Side-chain swaps in a minibinder against antibiotic biosynthesis monooxygenase

The starting design was a 94-residue minibinder that laid two helices against its target, an antibiotic biosynthesis monooxygenase from Pseudomonadota. All structures and binding effects here were computed, and only experiments could confirm them.

Target: MFIAMNRFRVVPGFEEAFETIWRDRKRHLAEMPGYLEFHMLKGAKADDHTLYASHTVWATKDDFTAWTKSEQFRAAHANAGNNRGKVEYLSGPHFEGFDVIIHEDKDGQDRPVAA

Starting binder: QRRRRLAAFFTARVLDAAFNVLEDLRDDDEASEQVVELYWFIEMQISAFLNGRDVMSREELERRFREMRLSPRAARRLADSLSDALEDLARANQ

The binder's second helix made most of the contacts, setting Val36, Trp40 and Met44 against a largely aromatic target surface that included Phe8, Trp22, Phe64, Tyr89 and Phe95. From the first helix, Asp16 formed a salt bridge with target Arg74. Each variant below carried swaps in the binder and was compared with its parent, the best design so far.

The first variant combined A8R, F19V and L50F. Binder Ala8 had grazed target Arg84, Phe19 had rested on target Phe73 and Arg74, and Leu50 on target Arg84 and Gly85. Predicted binding was about the same. The new arginine hydrogen-bonded to target Asn82, perhaps offsetting lost contact with Phe73 and Gly85.

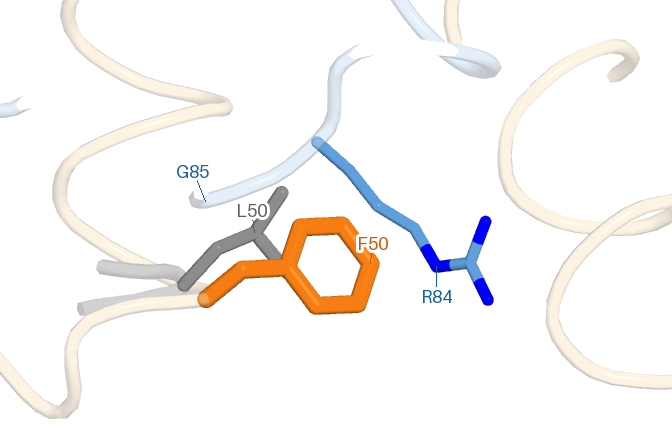
L50F beside target Arg84 and Gly85, with the old side chain gray, the new one orange and target residues blue. Only one of the repeated predictions is pictured each time, with dashes for its possible hydrogen bonds; the text follows the consensus of the predictions, so the two can differ.

Next came D27Q and E33Y. Binder Asp27 had no steady partner, while Glu33 had paired with target Lys61 and touched Phe95. The predicted effect was neutral. The tyrosine lay against target Phe2, Phe64 and Phe95, and binder Asp29 took over the salt bridge, suggesting an even trade.

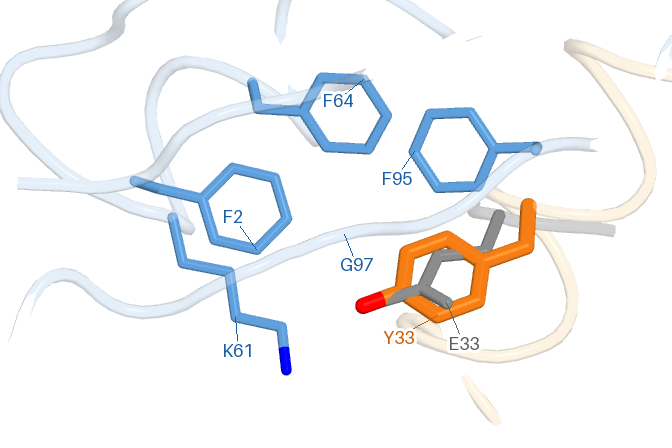
E33Y among target Phe2, Lys61, Phe64 and Phe95.

V36I and E43M replaced a valine lodged against target Phe64, Phe73 and Phe95 and a glutamate paired with target Arg84. This variant was predicted to bind worse. It could not be placed reliably on the target, so added bulk and lost charge both remained possible causes.

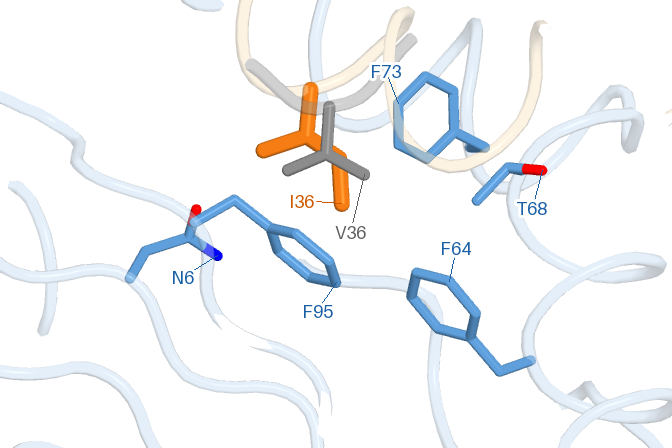
V36I with target Phe64, Phe73 and Phe95.

F19A, R26A and F41L trimmed side chains that had met the target at Phe73 and Arg74, at Lys69, and at Pro93, respectively. Predicted binding hardly moved. Those contacts faded, as did the salt bridge from binder Asp16, implying that they had contributed little.

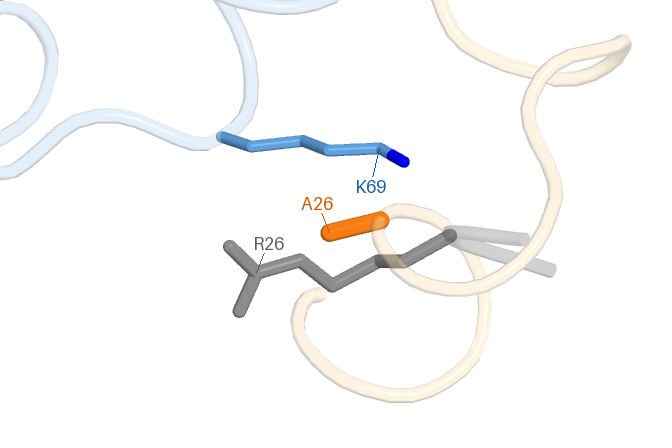
R26A beside target Lys69.

E43R alone reversed the charge facing target Arg84. The result was a poorer predicted binder with an uncertain placement. Repulsion between the two arginines was a plausible cause.

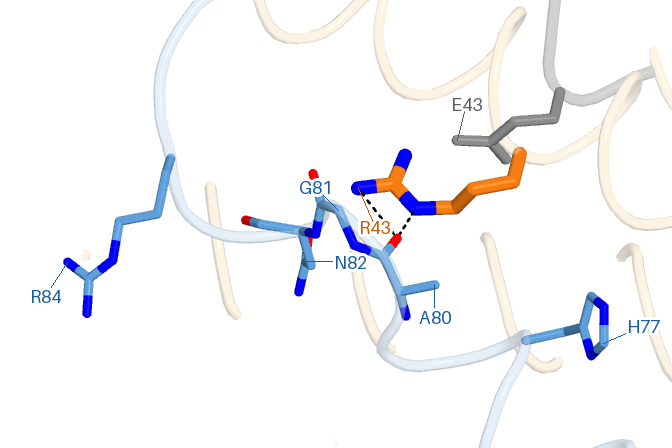
E43R near target His77, Ala80 and Arg84.

S32L, Y39F and S47R were tried together. Binder Ser32 had touched target Phe64 and Thr68 and hydrogen-bonded to Thr65, Tyr39 had bonded to the backbone of target His77, and Ser47 had skimmed target Gly85 and Val87. This was a predicted gain and became the best design so far. The binder shifted: the leucine met target Phe64 and Thr65, the phenylalanine met target Phe73, Arg74 and His77, and the arginine reached target Ile21, Ala80 and the Asn83 backbone. Better nonpolar packing and longer reach may have helped, though no swap could be credited alone.

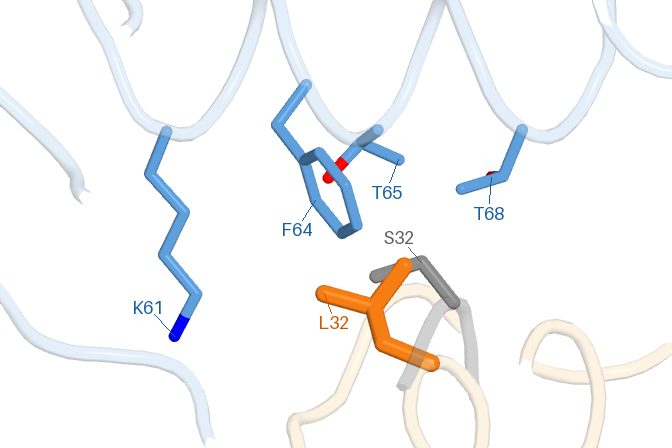
S32L with target Phe64, Thr65 and Thr68.

On that new design, R47Y replaced the arginine spanning target Ile21, Ala80 and Asn83. The predicted effect was negative. Tyrosine lost Ala80 but hydrogen-bonded to the target backbone at Gly85, Lys86 and Val87, so the contacts offered no clear explanation.

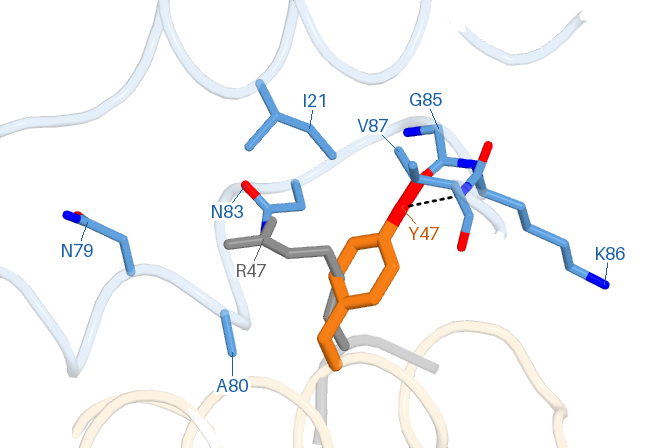
R47Y with target Ile21, Asn83, Gly85, Lys86 and Val87.

L15M and E43A followed. Binder Leu15 had lain against target Arg74, His77 and Ala78, while Glu43 now paired with target Arg25 and hydrogen-bonded to His77. The predicted loss was large, and no dependable arrangement emerged. Alanine could make neither polar bond, a likely cost, although the methionine may have contributed.

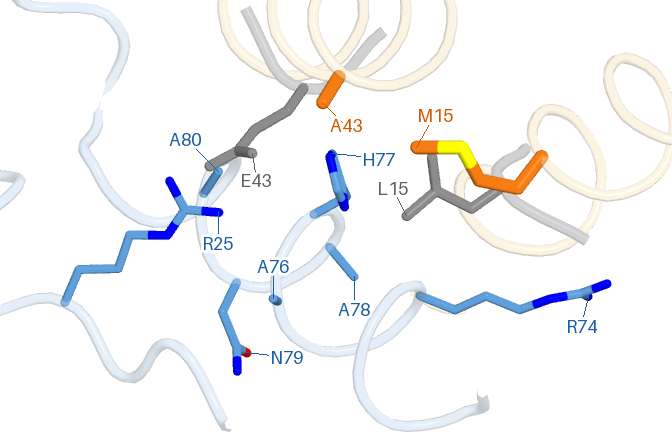
E43A and L15M near target Arg25, Arg74, His77 and Ala78.

F19Y, at a ring touching target Lys69 and Arg74, was paired with E43R, opposite target Arg25 and His77. The variant was far inferior by the score, and its position was unresolved. As before, putting a positive charge beside a target arginine was the likely problem.

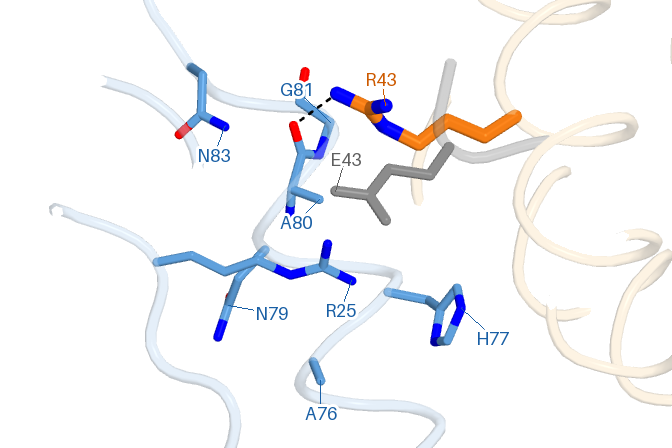
E43R near target Arg25, His77 and Asn79.

W40F shrank the ring that sat among target Phe8, Trp22, Arg25, His77 and Pro93. It gave a better predicted binder and was carried forward. Phenylalanine left target Arg25, kept the other partners and added Asn6, suggesting that the smaller ring fitted this pocket more comfortably.

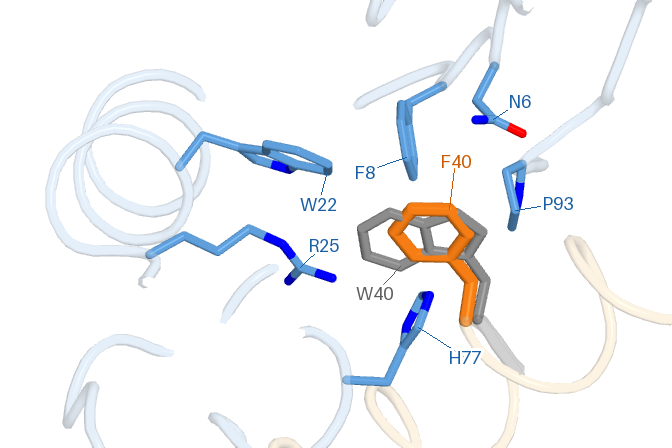
W40F among target Asn6, Phe8, Trp22, Arg25, His77 and Pro93.

L15M returned alongside R47V. The leucine had touched target Arg74, His77 and Ala78, and the arginine target Ile21, Ala80 and the Asn79 backbone. This variant was predicted to bind far worse. Methionine kept only target His77, while valine touched target Ala80 and Asn83 without a hydrogen bond. Both swaps may have loosened the hold on this stretch.

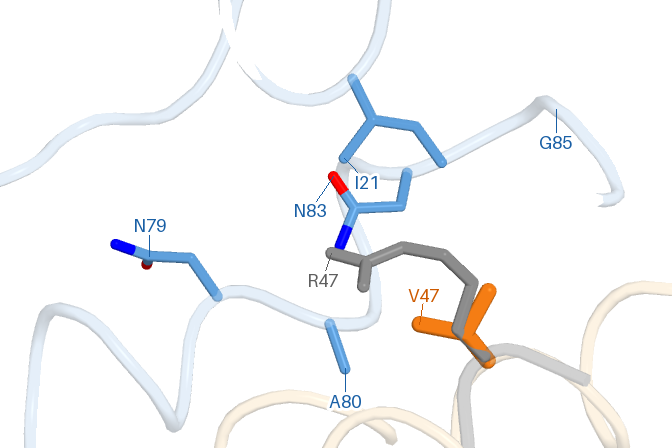
R47V with target Ile21, Asn79, Ala80 and Asn83.

V36E and F39W changed a valine resting on target Phe95 and a phenylalanine resting on target Phe73, Arg74 and His77. The predicted effect was strongly negative. The glutamate hydrogen-bonded to target Asn6 and Trp67, and the tryptophan lost target Arg74. Burying a charge among aromatic rings probably cost more than those bonds repaid, though the larger ring could also have interfered.

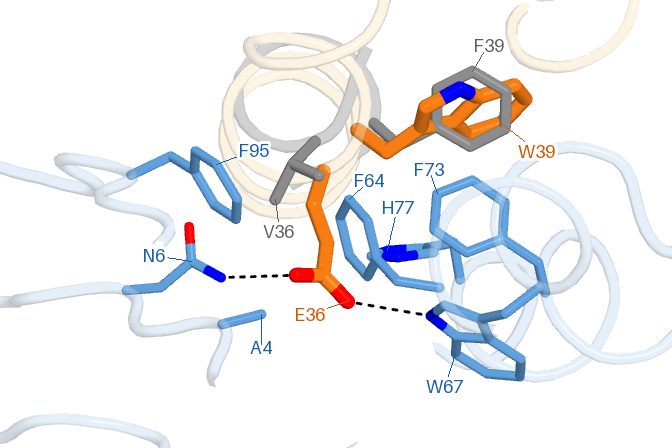
V36E and F39W with target Asn6, Trp67, Phe73, His77 and Phe95.

R26E altered a loop residue by now without a steady partner, and R47F replaced the arginine at target Ile21, Asn79 and Ala80. A predicted loss followed. Phenylalanine spread along the target loop around Asn83 and Gly85, but that packing may not have made up for arginine's bond to target Asn79.

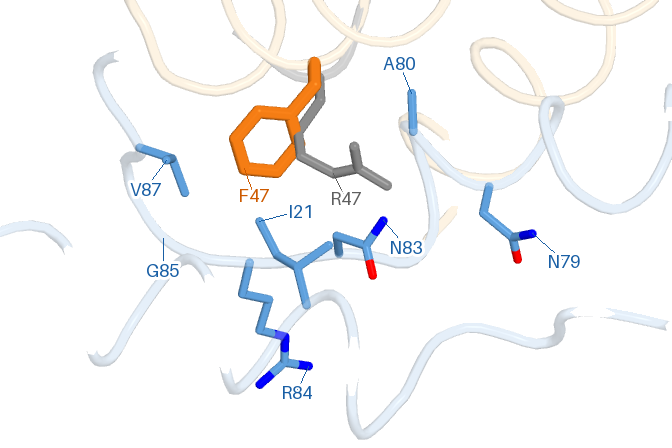
R47F with target Ile21, Ala80, Asn83, Arg84, Gly85 and Val87.

D16Y, at the salt bridge to target Arg74, was combined with R47Y, again at target Ile21, Asn79 and Ala80. The pair made a poorer predicted binder. Binder Tyr16 found no lasting partner, and Tyr47 bonded to the backbone of target Gly85 instead of Asn79. Either change could have been responsible.

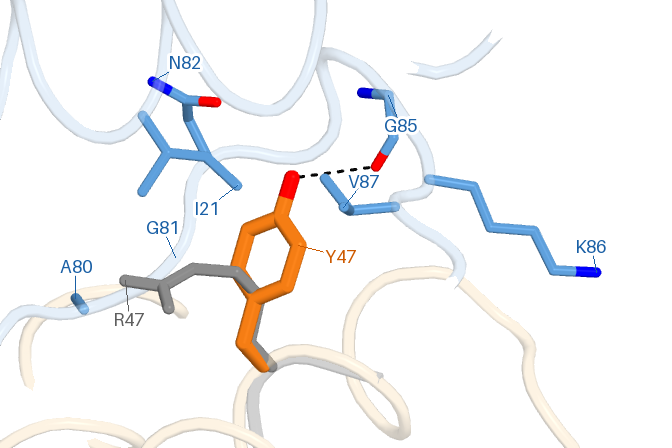
R47Y with target Ile21, Gly85 and Val87.

E33R, V36Y and E37H changed three residues touching target Phe95, the last also meeting its backbone and target Pro93. The variant was predicted to bind much worse, with no trustworthy model of the complex. Crowding by the tyrosine and the loss of two negative charges were both candidate causes.

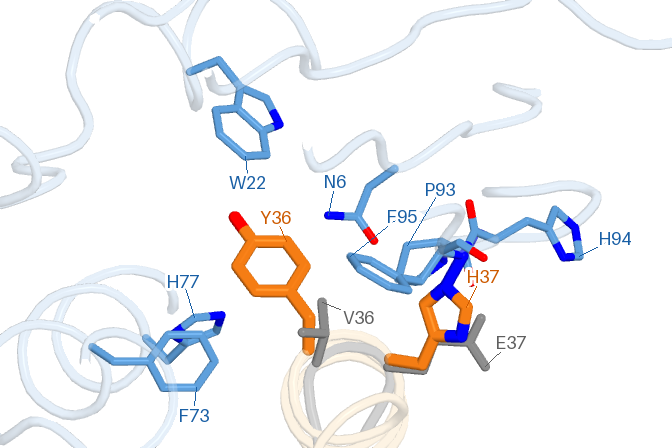
V36Y and E37H near target Phe73, Pro93, His94 and Phe95.

R13E reversed a first-helix charge that had no regular target contact. Predicted binding was essentially unchanged. The glutamate found no partner either, as expected for a position outside the interface.

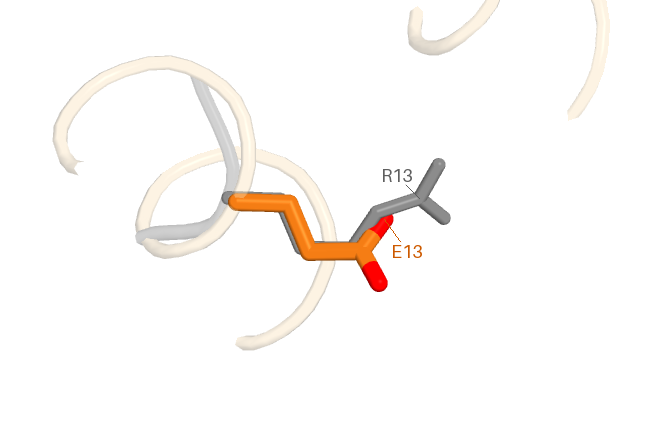
R13E, with no target residue near enough to draw.

A8D and R53Q replaced an alanine that just brushed target Ala78 and a loop arginine that no longer had a steady partner. The predicted gain was large, and both swaps were kept. The aspartate nestled against target Ala78 and Asn79 and hydrogen-bonded to the backbone of Ala80 and Gly81, while the glutamine touched target Lys86. Binder Glu43 also gained a bond to target Asn79. Aspartate readily accepts hydrogen bonds from backbone amides and may have anchored this loop, but it was never tested alone.

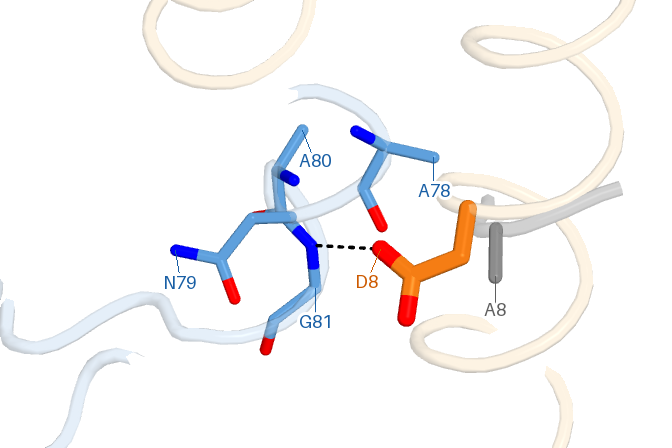
A8D beside target Ala78, Asn79, Ala80 and Gly81.

R4Q and R69G removed two binder arginines, the first bonded to the backbone of target Gly81 near Arg84, the second without steady target contact. The variant was level by the score. Glutamine kept the bond and glycine added no contact, so neither charge appeared necessary.

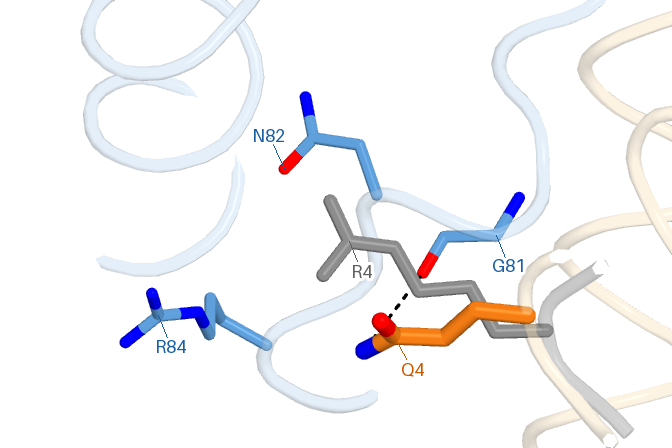
R4Q near target Gly81, Asn82 and Arg84.

The best design overall carried A8D, S32L, Y39F, W40F, S47R and R53Q. It was a far better predicted binder than the start, with a confidently modelled interface.

Final binder: QRRRRLADFFTARVLDAAFNVLEDLRDDDEALEQVVELFFFIEMQIRAFLNGQDVMSREELERRFREMRLSPRAARRLADSLSDALEDLARANQ

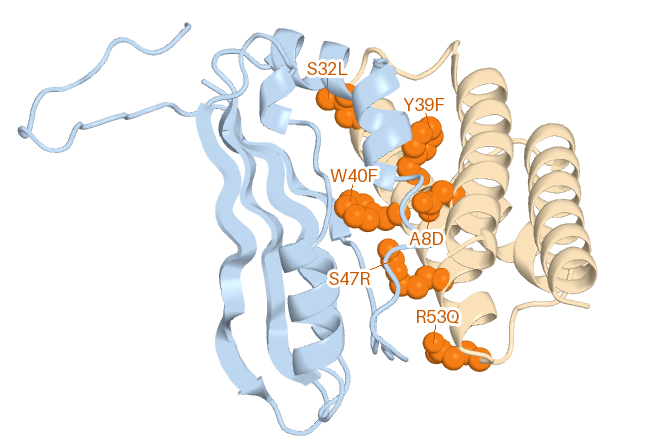
The final complex, with the target pale blue, the binder pale orange and side chains that differ from the start as orange spheres.

Against this target, the predictions favored a nonpolar face on the binder's second helix, made of Leu32, Val36, Phe39 and Phe40, with phenylalanine preferred over tryptophan at position 40. Beside that face, they favored polar side chains engaging the target loop from Ala78 to Asn83: binder Asp8 on its backbone (introduced with Gln53), Glu43 between it and target Arg25, and the long Arg47 reaching across to target Ile21.

The predictions argued against removing or reversing the charge at binder position 43 and against aromatic rings or valine at 47. Larger or charged residues at 36 also fared poorly, although these, like several swaps at 43 and 47, appeared only in combinations. Binder positions 4, 13, 19, 26, 41 and 69 each tolerated at least one swap with little predicted effect.